Changing a Minibinder Against an RGS Domain

The target is an RGS domain-containing protein from a tetrapod.

Target sequence: MFKHKRTDGTQKSHKYGFMVKLNRNSLVLQKSGSHEDVSYDKAQSLTLGISASPEEVACWGESFEKLLSSKAGLQAFTRFLKTEFSEENIEFWLACEDYKKCSTPEELSSKAKTIFETFIRREAPKEVNLDFNTKQATSKNILQPELFSFDSAQATIYRLMEKDSYPRFLKSNICSELAMGRHSGRPALRRRSRSFTYSDFQDVKSNHAVWL

Starting design: MKEELIKVAYYLLEIAIKADNKEMIKMAKALIKQIENSEDNEDDQHRYKFVIFKFARKLGISSEEVEEKFEEFKNQ

Predicted starting complex, target first:
Amino acid sequence: MFKHKRTDGTQKSHKYGFMVKLNRNSLVLQKSGSHEDVSYDKAQSLTLGISASPEEVACWGESFEKLLSSKAGLQAFTRFLKTEFSEENIEFWLACEDYKKCSTPEELSSKAKTIFETFIRREAPKEVNLDFNTKQATSKNILQPELFSFDSAQATIYRLMEKDSYPRFLKSNICSELAMGRHSGRPALRRRSRSFTYSDFQDVKSNHAVWL
Amino acid sequence: MKEELIKVAYYLLEIAIKADNKEMIKMAKALIKQIENSEDNEDDQHRYKFVIFKFARKLGISSEEVEEKFEEFKNQ
């Protein structure tokens, strides 16, 4: 339906277009201090298996929509949210995206019940932080589920992530490490470091080297 | 509020230790470190308070007990 195509992103990206400068500054690696050593090891672990060029990472800073539209961006952001104990926010958002792909009333009803019981109801196992009015409206909407039943709740959680988590993600060591390109996929430095003393590669896994 | 968050997070750590739950112990320590390094502003305080309630739920601690601990540590 035409409504599904117009609900997304333009209002949100418009609102945050003015933050693009800050996001670009955040994506430029600004290295300093001893925190880098401990954060570097954690960031290397959290970037494992994420393939993104520095150019792709720079695009993530342009808008939250571009971050979530990128497979690598979504991977990185989800891992970042896990470090902040808030990954249910992105899981809920994705579940709502999947919900809007339903094609039968039976699918709608089944998935709506699952989403509500997992993310919305009081004391849900992955309860997302919604205001009372949004939660109440969503509870009423699922009594007769429609494709738009979660749109308000989804938009609320999207704005929460965009306003709060997203700026911190762009400043995170995960994002900084990916922007450098040192671990995007199979780094060439690891291949070269595996010359004759592959123990150097193992030392990078520990904390003997800050950079490859 | 940051001090109260830290005290409640340590309470949750103690419960995780008594339960010998190594994963929850590791997560509780990580949570404490994050709160200690956070800015003392209302947005961070509200976020960590919500995280604490979710963490307590995983330990089987009711929301009422968590609220009682917040009140208890507020007066210290």
């Amino acid at each position: 339906m035409f409504k599904h195509k117009r609900t997304d992103g333009t209002q949100k990206s418009h609102k945050y277009g003015f933050m693009v400068k800050l996001n670009r500054n955040s994506l430029v690696l600004q290295k300093s201090g001893s925190h880098e050593d401990v954060s570097y090891d954690k960031a290397q672990s959290l970037t494992l298996g994420i393939s993104a060029s520095p150019e792709e990472v720079a695009c993530w800073g342009e808008s939250f929509e571009k971050l979530l539209s990128s497979k690598a961006g979504l991977q990185a952001f989800t891992r970042f949210l896990k470090t902040e104990f808030s990954e249910e926010n992105i899981e809920f958002w994705l579940a709502c995206e999947d919900y809007k792909k339903c094609s039968t009333p039976e699918e709608l009803s089944s998935k709506a019940k699952t989403i509500f019981e997992t993310f919305i109801r009081r004391e849900a196992p992955k309860e997302v932080n919604l205001d009372f009015n949004t939660k109440q409206a969503t509870s009423k909407n699922i009594l007769q589920p429609e494709l738009f039943s979660f749109d308000s709740a989804q938009a609320t959680i999207y704005r929460l992530m965009e306003k709060d988590s997203y700026p911190r993600f762009l400043k995170s060591n995960i994002c900084s490490e990916l922007a450098m390109g040192r671990h995007s996929g199979r780094p060439a430095l690891r291949r070269r470091s595996r010359s004759f003393t592959y123990s150097d590669f193992q030392d990078v896994k520990s904390n003997h080297a800050v950079w490859l | 509020m940051k001090e109260e968050l830290i005290k409640v997070a340590y309470y949750l750590l103690e419960i995780a230790i008594k339960a010998d739950n190594k994963e929850m112990i590791k997560m509780a320590k990580a949570l404490i470190k994050q709160i200690e390094n956070s800015e003392d502003n209302e947005d961070d305080q509200h976020r960590y308070k919500f995280v604490i309630f979710k963490f307590a739920r995983k330990l089987g601690i009711s929301s009422e007990e968590v609220e009682e601990k917040f009140e208890e540590f507020k007066n210290q």

The starting design is a helical minibinder of 76 residues. Its M27 and L31 (helix 2) and V51 (helix 3) gather around F85, a loop residue of the target. Along helix 3, R47, K54 and R57 form salt bridges with target D164, E88 and E123/E127 respectively, while F50 lies across the target loop from E127 to N129.

All structures and changes in binding described here are predictions, not measurements. Each mutant is made from the best design so far, called the template, and compared with it.

1. We begin with A30→Q and R47→E. In helix 2, A30 only grazes target F85; R47 pairs with target D164, close to the like-charged R168. The mutant's interaction is predicted to lose strength against the template. It cannot be placed reliably, so its contacts are unknown. Setting an acid opposite D164 plausibly turns attraction into repulsion, though the glutamine may contribute.

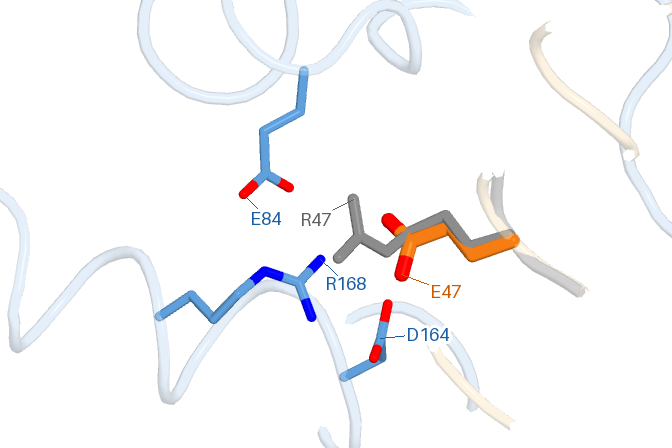
R47→E laid onto the template's pose near target E84, D164 and R168, with the old side chain gray, the new one orange and target residues blue. Here and below, any dashes link polar atoms that lie close in one sampled model; the text counts only contacts that most of the models share.

2. Next come R47→Q and R57→K. R47 bridges to target D164, while R57 bridges to target E123 and E127 and hydrogen-bonds to the A124 backbone. Swap these in and the binder is expected to end up much weaker. No dependable pose emerges. Glutamine cannot form a salt bridge, and lysine has less reach and fewer hydrogen-bond donors than arginine, so either change could be responsible.

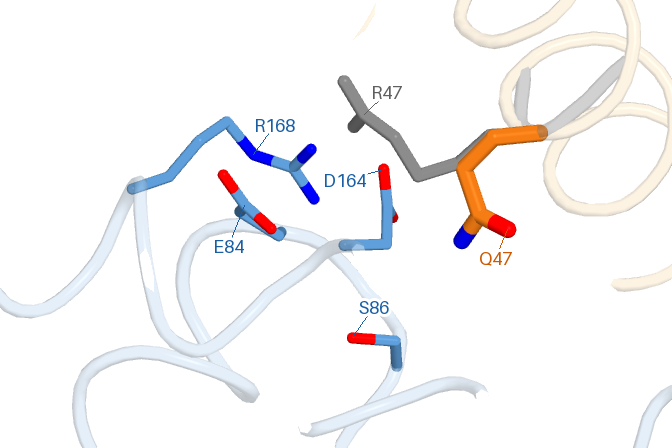
R47→Q laid onto the template's pose, with target E84, S86, D164 and R168.

3. This mutant combines Q34→I and F50→S. In helix 2, Q34 hydrogen-bonds to the backbone of target T83, and F50 covers target E127, V128 and N129. When both are applied, modelled contact with the target should weaken sharply. The binder's position is uncertain. Isoleucine cannot make that hydrogen bond and serine is probably too small to cover the loop, but the effects cannot be separated.

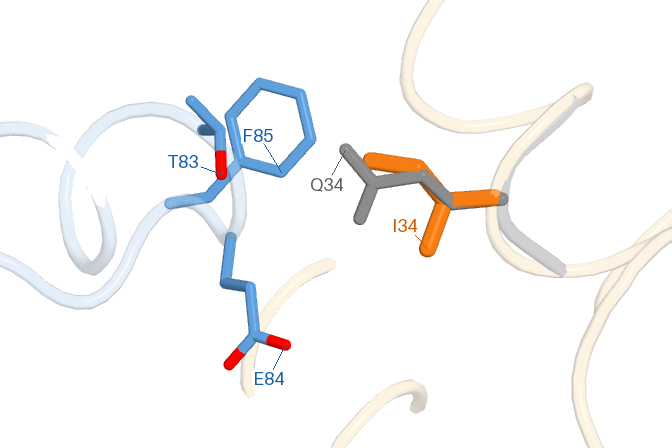
Q34→I laid onto the template's pose, with target T83, E84 and F85.

4. Now take R47→Y, at the bridge to target D164, with S63→R, where a helix 4 serine hydrogen-bonds to target E123. The calculation suggests far poorer binding, and it yields no trustworthy pose. Tyrosine lacks the charge that complements D164, and a long arginine may not fit where serine sits.

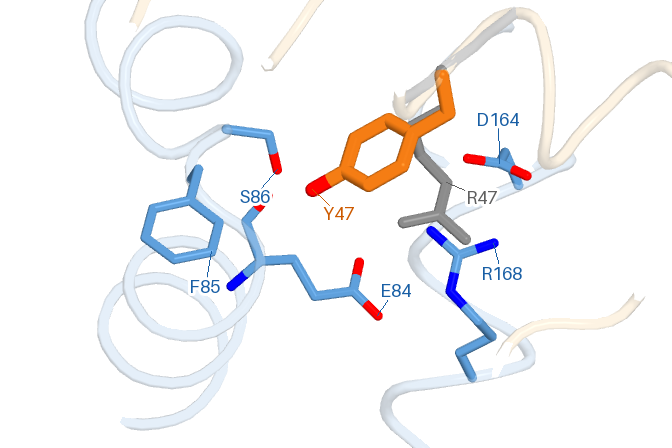
R47→Y laid onto the template's pose, with target E84, F85, D164 and R168.

5. Here M27→S and R47→L replace a side chain resting on target F85 and the partner of target D164. The predicted interaction loses a great deal of strength, again without a settled pose. Serine likely leaves F85 less covered. These four replacements of R47 all remove its positive charge and all fare worse, which suggests the charge matters, although each comes with a second change.

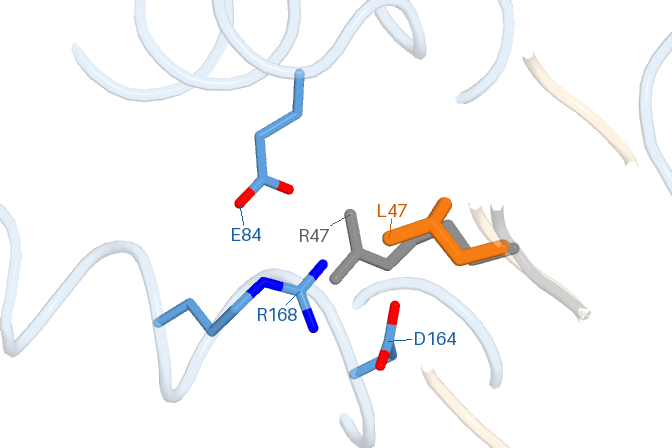
R47→L laid onto the template's pose, with target E84, D164 and R168.

6. The single change N41→D alters a binder loop residue that has no lasting contact with the target. The binder ends up stronger in the prediction, and this mutant becomes the template. D41 makes no lasting contact either, but the pose shifts: binder D44 leaves the like-charged target D164, and F50 loses target E127 and V128. Reduced repulsion may help, though the explanation is indirect.

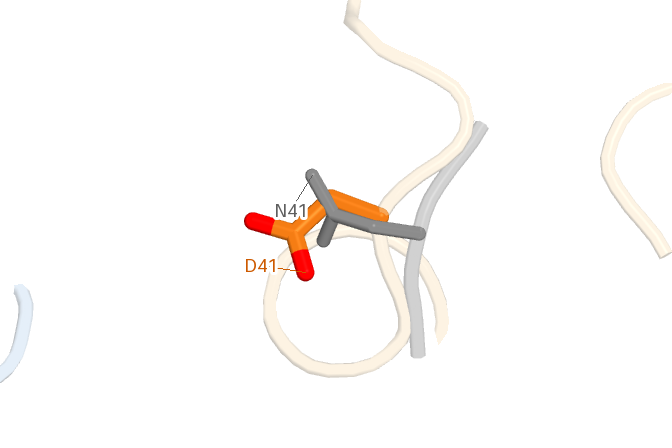
N41→D, with the old binder laid onto the new pose and no target residue near enough to draw.

7. K29→I and A30→H change neighbors in helix 2. In the template, K29 lies against target H35 and A30 brushes target F85. With both applied, computed contact with the target weakens. I29 now meets target L27, while H30 touches target T83 and F85 and hydrogen-bonds to the T83 backbone. The binder shifts, and its F55 leaves F85. The new contacts apparently fail to pay for the rearrangement.

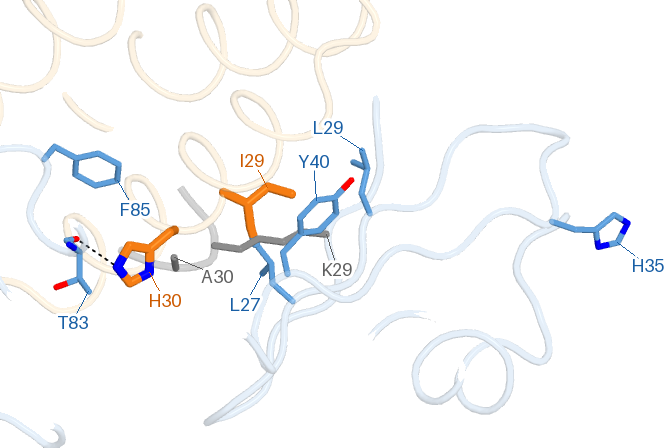
K29→I and A30→H, with target L27, H35, T83 and F85.

8. Consider Q34→L with D43→Y. Q34 hydrogen-bonds to the backbone of target T83, while D43, in helix 3, has no regular partner. Modelling suggests better binding, and both changes pass into the template. L34 settles against target F85, and Y43 has no consistent contact. In the shifted pose, binder A30 closes on F85, F50 regains target E127, and D44 returns near target D164. More nonpolar cover for F85 is a reasonable explanation, but neither change is tested alone.

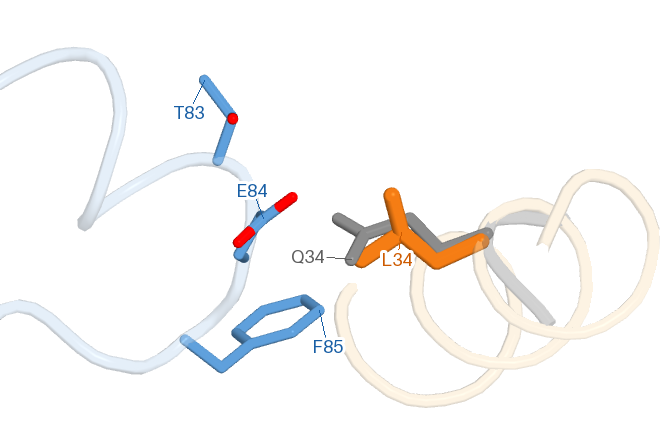
Q34→L, with the old binder laid onto the new pose beside target T83, E84 and F85.

9. The next pair is L34→V and K54→F. L34 rests on target F85, while K54 hydrogen-bonds to the F85 backbone and bridges to target E88. The predicted interaction loses much of the template's strength, and no reliable pose is found. Phenylalanine can make neither of lysine's polar bonds. Valine, short and β-branched like the isoleucine of mutant 3, may also suit position 34 poorly.

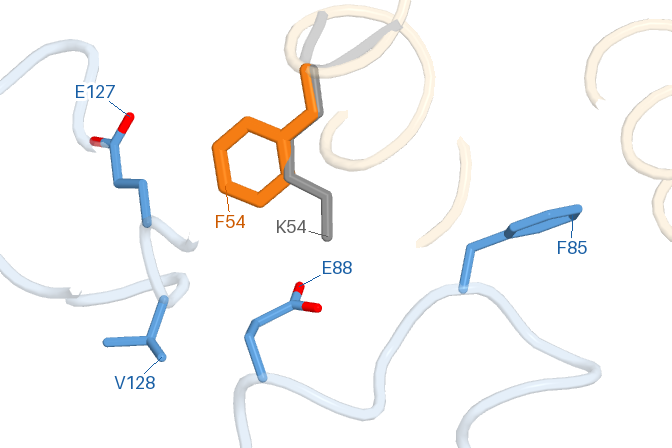
K54→F laid onto the template's pose, with target F85, E88, E127 and V128.

10. F55→L changes a helix 3 residue whose ring touches target F85. Swap it in and the binder is expected to bind about as well as the template, which we keep. The pose shifts, and L55 makes no persistent contact. This particular contact with F85 therefore seems dispensable.

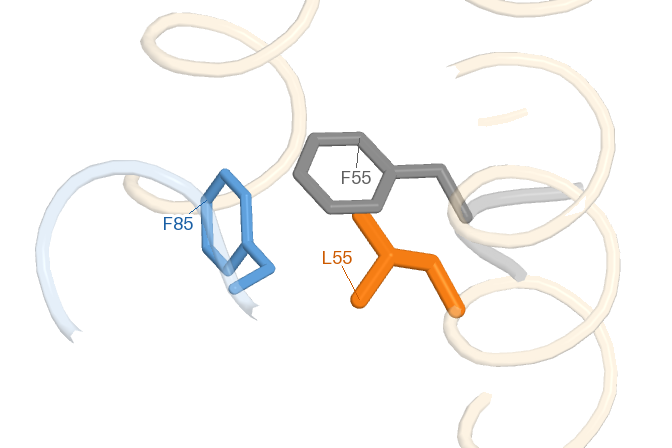
F55→L, with target F85.

11. We turn to I17→T and L31→W. I17, in helix 1, has no stable target contact, and L31 now only skims target F85. When these are applied, modelled contact should weaken greatly. T17 stays clear of the target and W31 presses on F85, but the binder adopts a different pose. The large ring may crowd the site, or threonine may disturb the binder's fold.

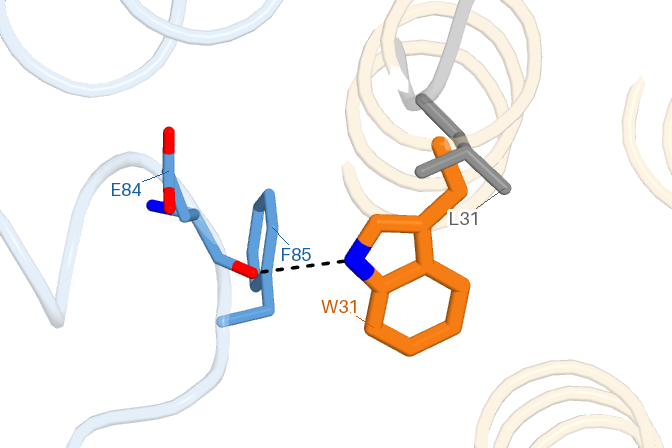
L31→W, with target E84 and F85.

12. L31→M, on its own, revisits that light contact with target F85. The prediction is far poorer binding. M31 reaches F85, the pose shifts, and binder F55 loses its contact, a loss tolerated in mutant 10. Methionine and tryptophan both reach farther than leucine, so perhaps both push the helix out of place; the contacts alone do not explain so large a drop.

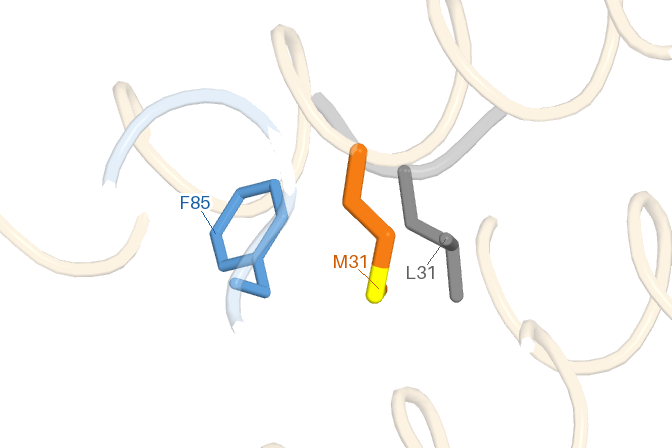
L31→M, with target F85.

13. This mutant carries K18→E and F50→H. K18, in helix 1, has no regular target partner, and F50 lies along target E127 to N129. The interaction is predicted to gain greatly in strength, and we adopt both changes. With a shift in pose, E18 just reaches target V20, while H50 stays against N129 and hydrogen-bonds to the E127 backbone. A ring that also donates a hydrogen bond seems well suited to this polar loop, though E18 may share the credit.

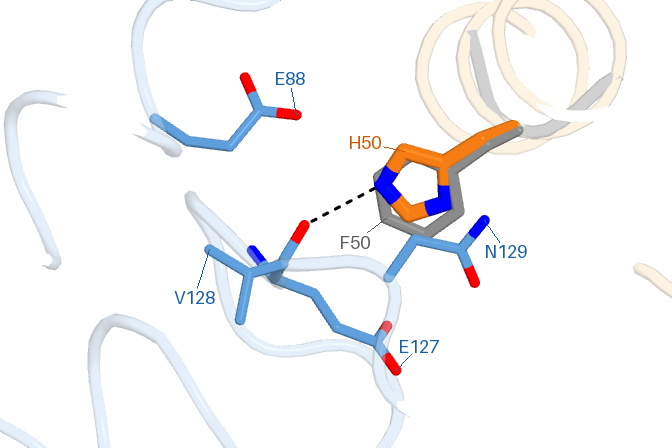
F50→H, with the old binder laid onto the new pose beside target E88, E127, V128 and N129.

14. K22→E and A30→H both fall in helix 2, where K22 makes no sustained target contact and A30 sits against target F85. The binder ends up with about the same predicted strength, so the template stays. The pose shifts, E22 finds no partner, and H30 still touches F85. Histidine seems tolerable here, hinting that K29→I is the liability in mutant 7, although the templates and accompanying changes differ.

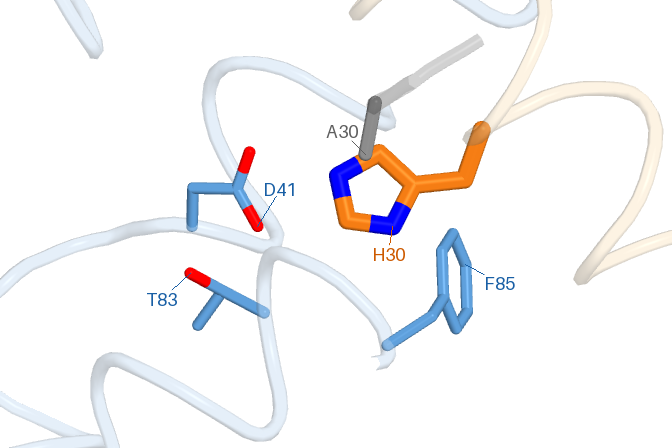
A30→H, with target D41, T83 and F85.

15. D40→E and K54→R both preserve charge. D40 is a binder loop residue without a lasting contact, and K54 binds the backbone of target F85 and the side chain of E88. With both applied, computed contact weakens severely. E40 remains free, and R54 keeps the lysine's interactions. As the pose shifts, binder L31 gains target F85, L34 gains target E84, and F55 loses F85. These contacts do not account for the result.

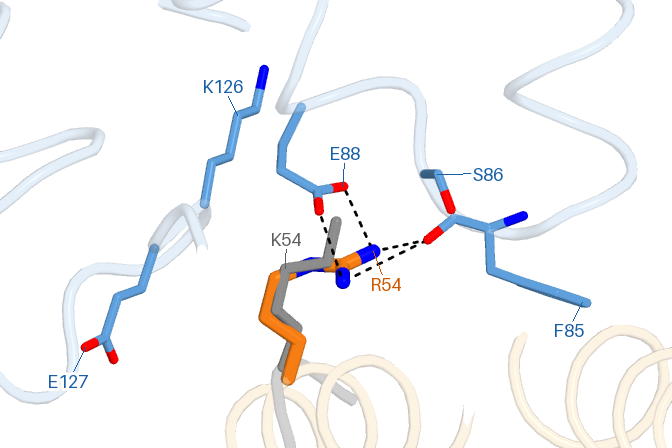
K54→R, with target F85, S86, E88, K126 and E127.

The best design overall is mutant 13, which carries K18→E, Q34→L, N41→D, D43→Y and F50→H. It is predicted to bind far better than the starting design, and its interface is modelled with confidence.

Final design: MKEELIKVAYYLLEIAIEADNKEMIKMAKALIKLIENSEDDEYDQHRYKHVIFKFARKLGISSEEVEEKFEEFKNQ

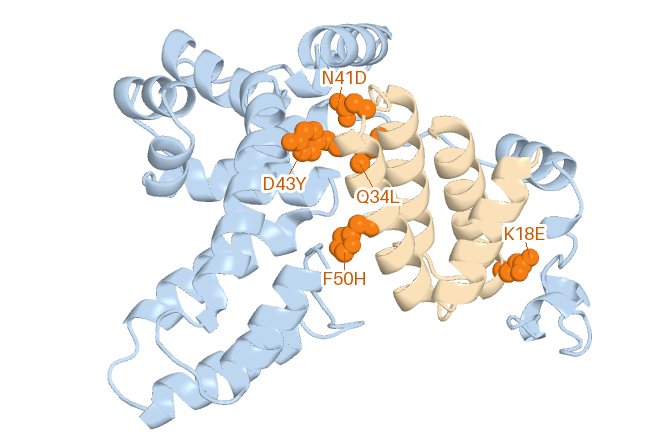
The final complex, with the target pale blue, the binder pale orange and side chains that differ from the start as orange spheres.

The predictions favor a nonpolar pocket around target F85, built from binder M27, A30, L34 and V51. F55 joins it but can give way to leucine. At the edges of the final interface, binder Y10 rests on target L27, and Y43 now lies against target L160, K163 and D164.

Beside that pocket, the models favor positive side chains along helix 3: R47 for target E84 and D164, K54 for target E88 and the F85 backbone, and R57 for target E127. At position 50 they favor histidine, which can both lie against N129 and hydrogen-bond to the target loop. Aspartate is preferred to asparagine at 41, despite making no steady contact.

The predictions argue against longer side chains at 31. Less certainly, since these changes come in pairs, they disfavor removing the charge at 47, putting serine at 27 or 50, using β-branched residues at 34, and replacing K54 or R57, even with a like charge.